# Side-chain swaps in a minibinder against an HPt domain-containing protein

The target is an HPt domain-containing protein from Berkiella.

Target sequence: MGSSVVSPNINTQLLNDFQVAFQKDLGELIELYLIDARKKFSNLLSALEAKNLENFTGAARELRRRSIDVGAISFSHSCLALEISTQEMRLEHLKKIVFQLEIQFNEVEEELLHIKAAHVAKIKKPF

Starting binder sequence: SLKKMTKKAAKKLIKILRKIAKILDADVDVDDDEDDMDVAQRKLAKNLRKLLKKNAKEKDPKKRRKALRAMLDFKDAWIDALFDN

Predicted starting complex, target first:
């Protein structure tokens, strides 16, 4: 049995510090996510054209992780499905899935922009 | 349950932490040659908390965004070190 010194303050404090820091930067986090997500879609298509499944899987993994950071859980699950599908699918099928994923992303983007706008309005309240 | 961090994972985290510090014009107290991973883990957490506080006060939006990206890289590497090794 591997015994470790349990230090809840160290591990819990790190996670808490991330939560606190990212809450203050919510609008910037959303902006960063949207910029990075569009770049990752370009990377997915480039990786397919180059037949570089490692880069393709890496881009899908990054989309999954960043989507969790902004709370886009359903889209994150779609990214996971893409990430694990690279072992079984032909190039043309993967391109179709990437296209469908981008359509789903447009809906996520609209929702995130709404959340960002509501956040900015909230912090500008005069009272 | 959390796994004990390997020396390889700690070195990766130190590298990212130093990148964040450079972006924010800050210093960090971390050692590449630390053999006690509990000590290394505590030092990594302490220095990250310092950098998070500094980033929250950073007025340059380009620096804040760049540091934020590196902090996400740190978070991912930390989670990988604790769960995936």
């Amino acid at each position: 049995m591997g015994s470790s010194v349990v230090s809840p303050n160290i591990n819990t404090q790190l996670l808490n510090d991330f939560q606190v820091a990212f809450q203050k930067d919510l609008g910037e986090l959303i902006e960063l996510y949207l910029i990075d997500a569009r770049k990752k879609f370009s990377n997915l298509l480039s990786a397919l054209e180059a037949k570089n499944l490692e880069n393709f899987t890496g881009a899908a993994r990054e989309l999954r992780r960043r989507s969790i950071d902004v709370g886009a859980i359903s889209f994150s699950h779609s990214c996971l499905a893409l990430e694990i599908s690279t072992q079984e699918m032909r190039l043309e099928h993967l391109k179709k899935i990437v296209f469908q994923l981008e359509i789903q992303f447009n809906e996520v983007e609209e929702e995130l922009l709404h959340i960002k706008a509501a956040h900015v309005a909230k912090i500008k309240k005069p009272f | 349950s959390l796994k004990k961090m390997t020396k390889k994972a700690a070195k990766k985290l130190i590298k990212i932490l130093r990148k964040i510090a450079k972006i924010l014009d800050a210093d960090v107290d971390v050692d590449d040659d630390e053999d006690d991973m509990d000590v290394a883990q505590r030092k990594l957490a302490k220095n990250l908390r310092k950098l998070l506080k500094k980033n929250a006060k950073e007025k340059d939006p380009k620096k804040r965004r760049k540091a934020l990206r590196a902090m996400l890289d740190f978070k991912d590497a930390w989670i990988d070190a604790l769960f995936d090794n």

Every structure and every effect on binding described here comes from computer prediction, not from measurement.

1. What happens with P61K and L72E in the binder's third helix? P61 only grazes target E28, while L72 rests against target F22 and R66. Result: The pair is predicted to be very damaging, and the starting design stays. The variant cannot be placed reliably on the target. Putting a charge against the F22 ring is a plausible cause, though the two swaps are not separated.

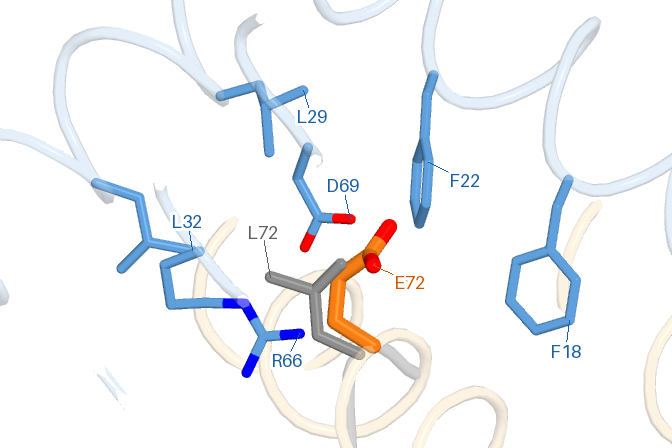
L72E overlaid on the earlier pose, with the old side chain gray, the new one orange and target residues, including F22 and R66, blue. Here and below, any dashes link polar atoms that lie close in one sampled model; the text goes by what most predictions agree on, which may be fewer bonds.

2. How does the binder fare with L48D and A56L in helix 2, plus L72I and D76S in helix 3? L48 touches target L14 and F18, A56 brushes target K24, and L72 meets target F22 and R66. D76 lies against target R65, near target E62, and forms a salt bridge with target R66. Result: The calculation strongly disfavors this variant, which is dropped. No dependable binding position emerges, perhaps because both nonpolar packing and a charge pair are disrupted.

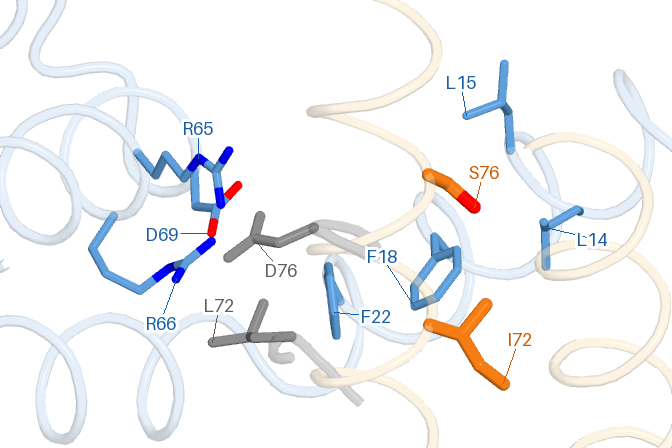
L72I and D76S overlaid on the earlier pose, with target F22, R65 and R66.

3. What do D38S and A56R do in helix 2? Binder D38 has no lasting contact with the target, and A56 just reaches target K24. Result: They are predicted to be very harmful and are not kept. The binder's placement becomes uncertain. Arginine might repel target K24, but such sparse contacts do not explain so large a loss.

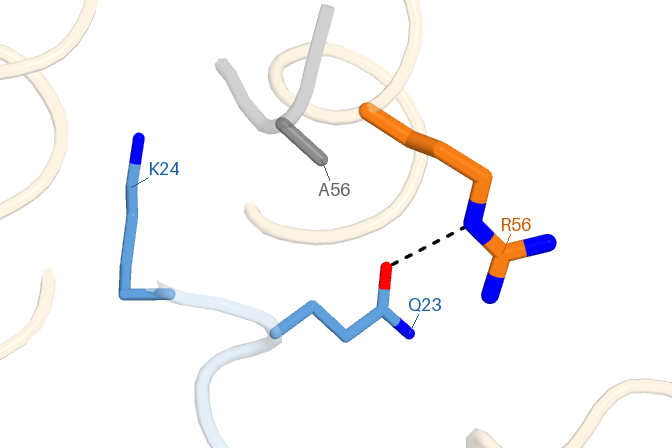
A56R with target Q23 and K24.

4. What follows from combining A45F, L48E, L72R and D76Y? Binder A45 grazes target I10, L48 covers target L14 and F18, and L72 touches target F22 and R66. D76 leans on target R65 and pairs with target R66. Result: This set is predicted to be severely damaging, so the starting design remains. There is no trustworthy model of the complex. Charges replacing nonpolar leucines and the loss of an acid beside the target's arginines could each contribute.

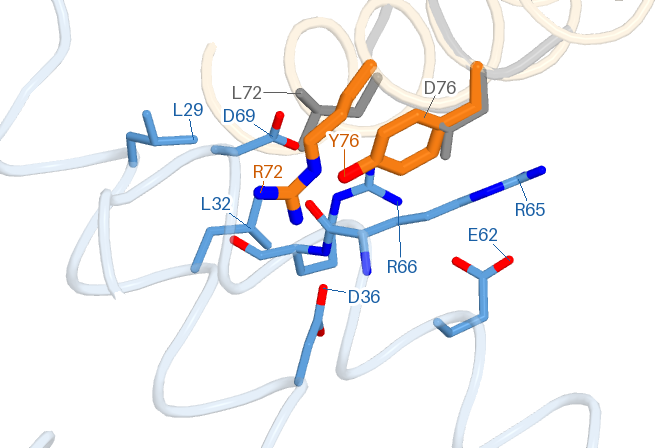
D76Y and L72R overlaid on the earlier pose, with target E62, R65, R66 and D69.

5. What is the effect of R64K with F74H, both in helix 3? Binder R64 forms a salt bridge with target E28, and F74 sits against target F18. Result: The variant is strongly disfavored by the calculation and set aside. It finds no well-defined position on the target. Lysine keeps the positive charge, so the more polar histidine beside F18 is a natural suspect, but either swap could be responsible.

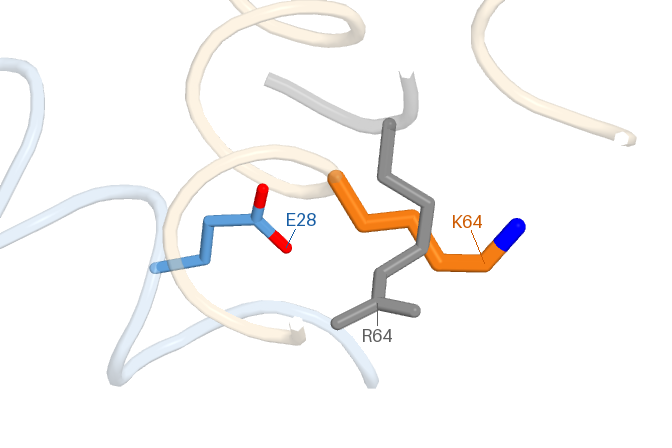
R64K overlaid on the earlier pose, with target E28.

6. What does I79E do alone? Binder I79, in helix 3, makes no consistent contact with the target. Result: The swap is predicted to be advantageous and gives the best design so far. E79 touches target L15 and forms a salt bridge with target R65. Elsewhere, binder R65 takes over the bridge to target E28 from binder R64, and binder L52 gains contact with target F18. The likely benefit is an added negative charge within reach of a target arginine.

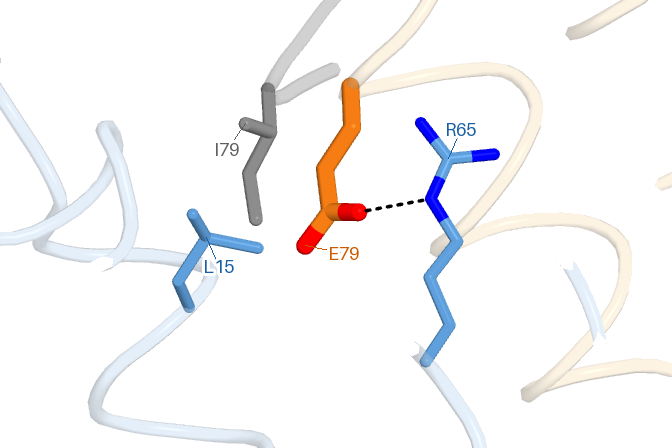
I79E with target L15 and R65.

7. With E79 in place, what do A40V, L48M, N55Q and K66E bring? Binder L48 lies against target L14 and F18. A40 and N55 in helix 2 and K66 in helix 3 have no regular target partner. Result: The calculation favors the set, and all four swaps carry forward. M48 keeps the leucine's partners, Q55 brushes target D25, and V40 and E66 still make no lasting contact. Flexible methionine may fit the nonpolar patch better, but no single swap can be credited.

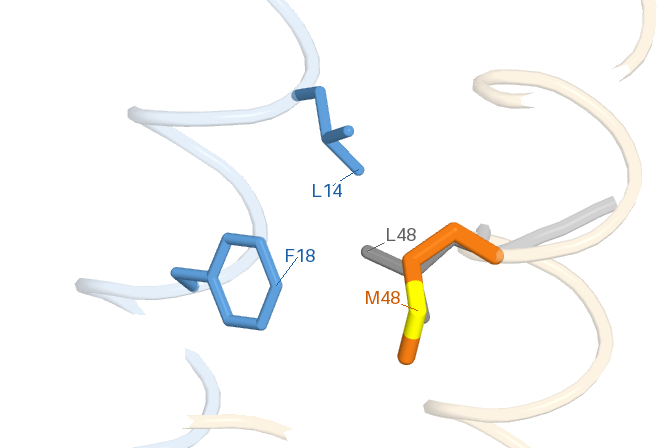
L48M with target L14 and F18.

8. How do R49K and M71I affect the best design so far? Binder R49, in helix 2, touches target Q13 and forms a salt bridge with target D17. M71, in helix 3, only skims target F18. Result: Together they are predicted to be helpful, and both are kept. I71 now packs against F18, while K49 touches D17 without a salt bridge. Binder D76 also gains a bridge to target R65. These gains may outweigh the lost charge pair, though neither swap is tested alone.

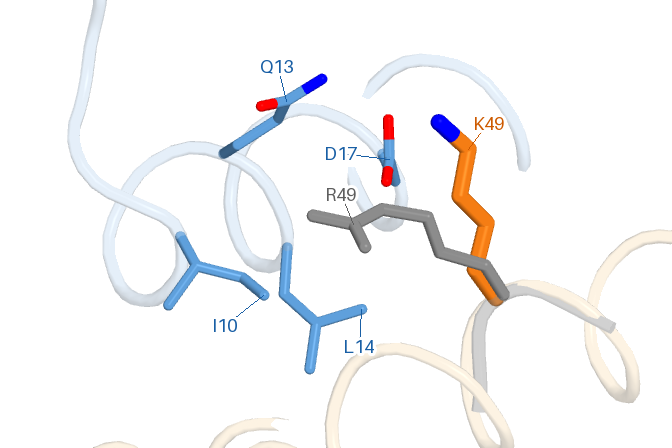
R49K with target Q13 and D17.

9. What about R65L with I71K, both in helix 3? Binder R65 forms salt bridges with target E28 and E31 and touches target L32, while I71 rests on target F18. Result: The pair is predicted to be harmful and is dropped. L65 touches E28 but cannot pair with its charge, a role binder R64 picks up. K71 still meets F18, and binder K49 loses target D17. Removing a charge from the acidic patch and adding one beside an aromatic ring may both be costly.

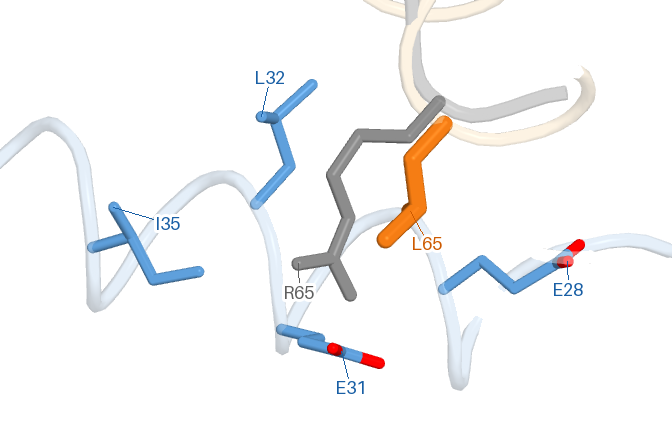
Binder R65L with target E28, E31, L32 and I35.

10. What does M48K do alone? Binder M48 sits against target L14 and F18. Result: This swap is predicted to be highly damaging, so methionine stays. K48 still touches F18 and forms a salt bridge with target D17, but leaves L14. Binder Q41 loses its hydrogen bond to target N11, and binder R42 and K49 lose their packing against target I10 and D17, respectively. The new charge pair apparently cannot replace the nonpolar packing that seats helix 2.

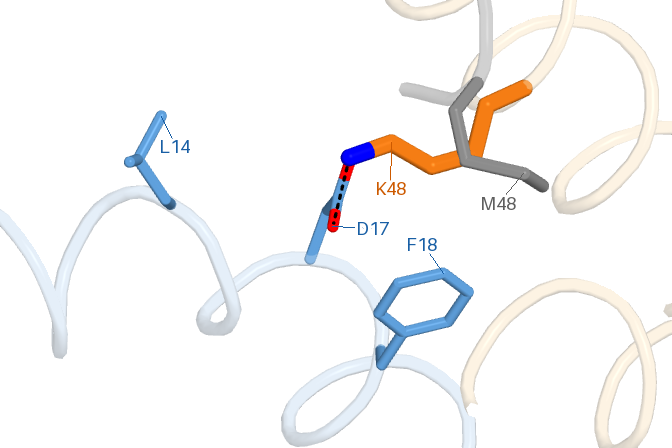
M48K with target L14, D17 and F18.

11. How does the binder respond to M48Y and E79Y? M48 covers target L14 and F18, while E79 touches target L15 and pairs with target R65. Result: The calculation heavily disfavors the variant, and neither tyrosine is kept. Its arrangement on the target is too uncertain to show new contacts. Tyrosine may be too bulky at position 48, and it lacks the negative charge of E79.

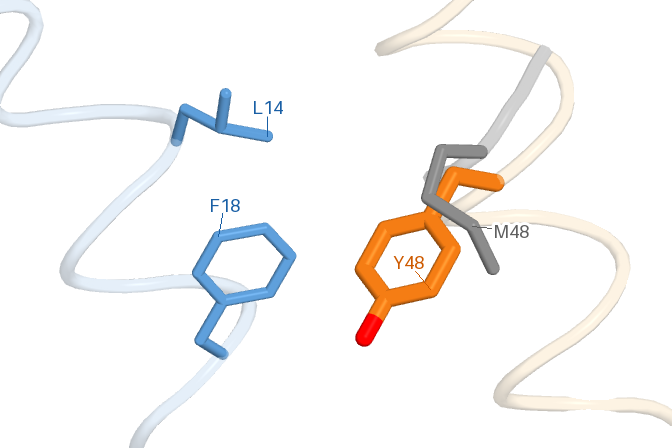
M48Y with target L14 and F18.

12. What happens with R65Y alone? Binder R65 bridges to target E28 and E31 and lies along target E31 and L32. Result: The swap is predicted to be very harmful, and arginine is retained. Y65 holds no stable contact, the binder shifts on the target, and binder K49 loses target D17. This suggests that the arginine's salt bridges and packing help to position the binder.

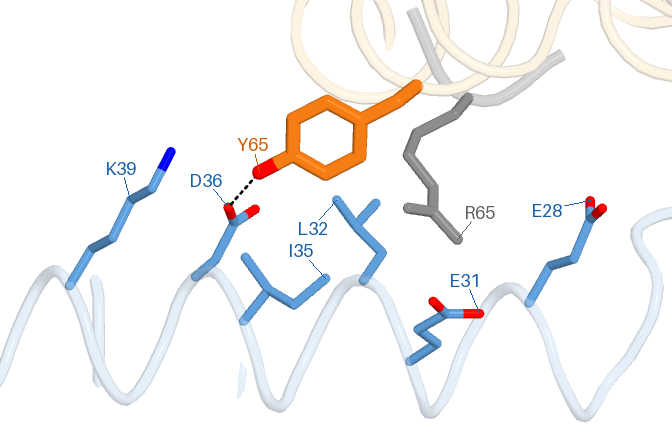
Binder R65Y with target E28, E31, L32 and D36.

13. What comes of K49L, R65K, L72I and K75P together? Binder K49 touches target D17, binder R65 pairs with target E28 and E31, and L72 meets target F22, L29 and R66. K75 runs along target F18 and F22, passes near target R66 and bridges to target D69. Result: The combination is predicted to be severely damaging and is discarded. No reliable bound arrangement is found. Proline probably distorts helix 3 in the middle of the interface, although the other swaps may add to the loss.

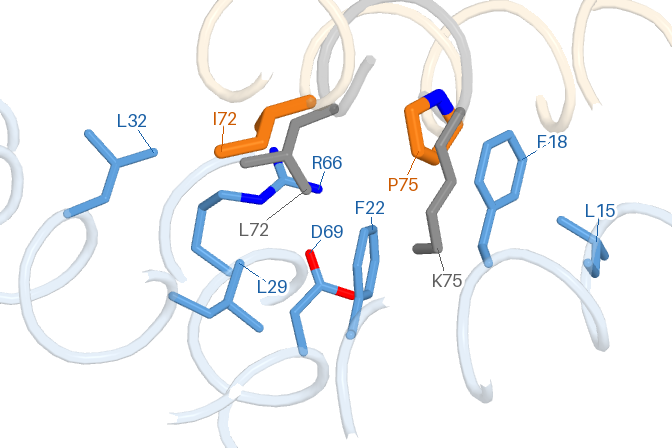
K75P and L72I overlaid on the earlier pose, with target F18, F22, R66 and D69.

14. How do A45L, R64K, R65H and W78T play out? Binder A45 grazes target I10 and L14, and R64 now pairs with target D25. Binder R65 bridges to target E28 and E31, and W78 covers target N11, L14 and L15. Result: The variant is disfavored by the calculation and not carried forward. L45 packs against target I10, Q13 and L14, and K64 bridges to E28. However, H65 touches target E31 and L32 without salt bridges, and T78 scarcely reaches L14. Losing the large ring and the arginine's charge plausibly outweighs the new contacts.

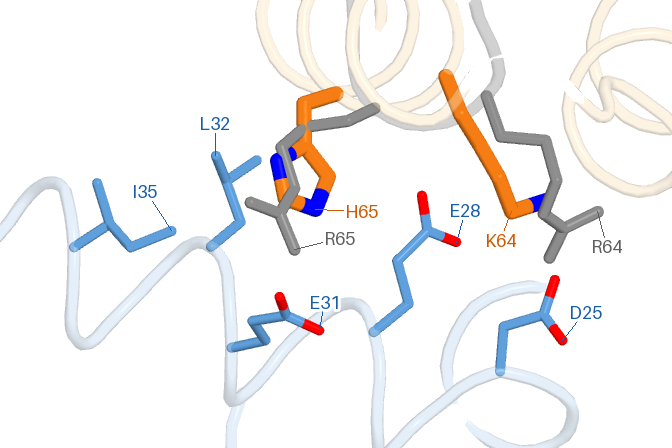
Binder R65H and R64K with target D25, E28, E31 and L32.

15. What does D80T do alone? Binder D80, late in helix 3, forms a salt bridge with target R65. Result: Threonine is predicted to be harmful here, so aspartate stays. T80 makes a hydrogen bond to the same arginine, while binder D76 stops packing against it and binder W78 loses target L15. Despite gains elsewhere, including a hydrogen bond from binder Q55 to target D25, a neutral partner seems to suit this arginine less well than a charged one.

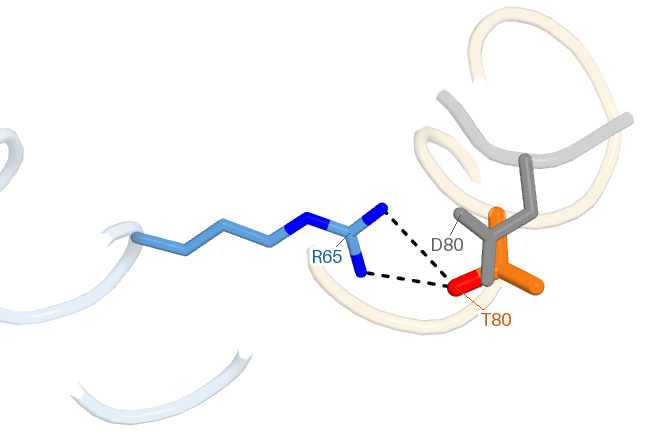
D80T with target R65.

16. What is the effect of L52I with D80N? Binder L52, in helix 2, touches target D17 and F18, and D80 pairs with target R65. Result: The calculation strongly disfavors the pair, leaving the best design so far unchanged. I52 keeps the same partners, N80 makes hydrogen bonds to target E62 and R65, and binder L68 loses target L29. The missing charge at position 80 probably matters again. Isoleucine's branching near the backbone may also suit the helix less well, but its share is unknown.

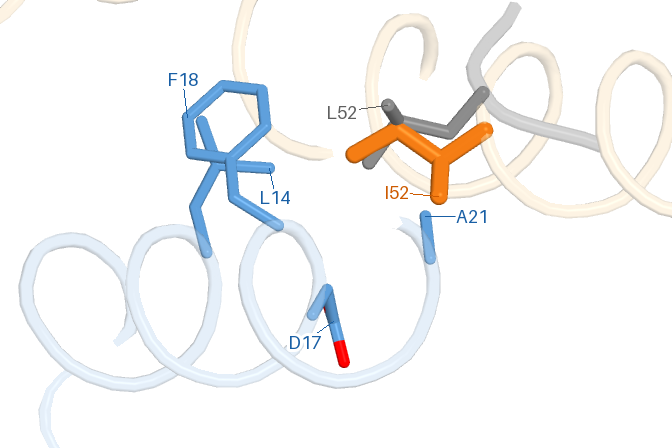
L52I with target D17, F18 and A21.

The best design overall is variant 8, which carries A40V, L48M, R49K, N55Q, K66E, M71I and I79E. The calculation strongly favors it over the starting design.

Final binder sequence: SLKKMTKKAAKKLIKILRKIAKILDADVDVDDDEDDMDVVQRKLAKNMKKLLKKQAKEKDPKKRREALRAILDFKDAWEDALFDN

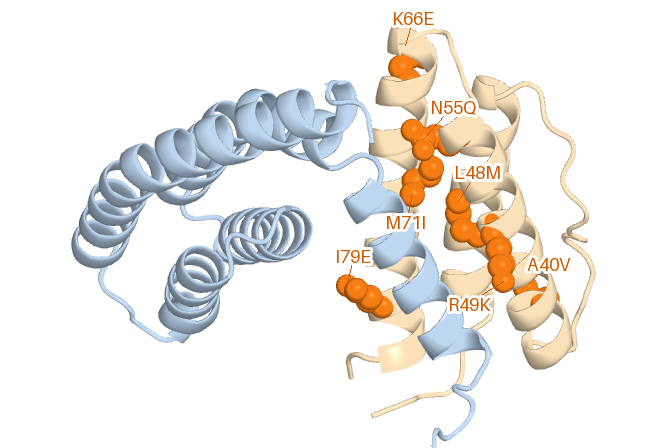
The whole final complex, with the target pale blue, the binder pale orange and side chains that differ from the start as orange spheres.

Against this target, the predictions favor a nonpolar center flanked by matching charges. In the center, binder M48, L52, I71, F74 and W78 cover the patch formed by target L14, L15 and F18, while binder L68 and L72 cover target F22, L29 and L32. Position 48 suits methionine or leucine. Every variant that replaces L72, F74 or W78 is disfavored, although always alongside other swaps.

Around this center, the predictions favor acids at binder positions 76, 79 and 80, facing target R65 and R66, with single swaps supporting E79 and D80. They also favor arginine at binder position 65, facing target E28 and E31. Binder R64, R69 and K75 add modelled salt bridges to target D25, D36 and D69, respectively.

The predictions argue against charged replacements for the central nonpolar residues, especially at position 48, and against neutral replacements for binder R65 or D80. Proline within helix 3 is probably also best avoided. A new salt bridge is favored when it adds to existing packing, as with I79E, and disfavored when that packing is lost in exchange, as with M48K.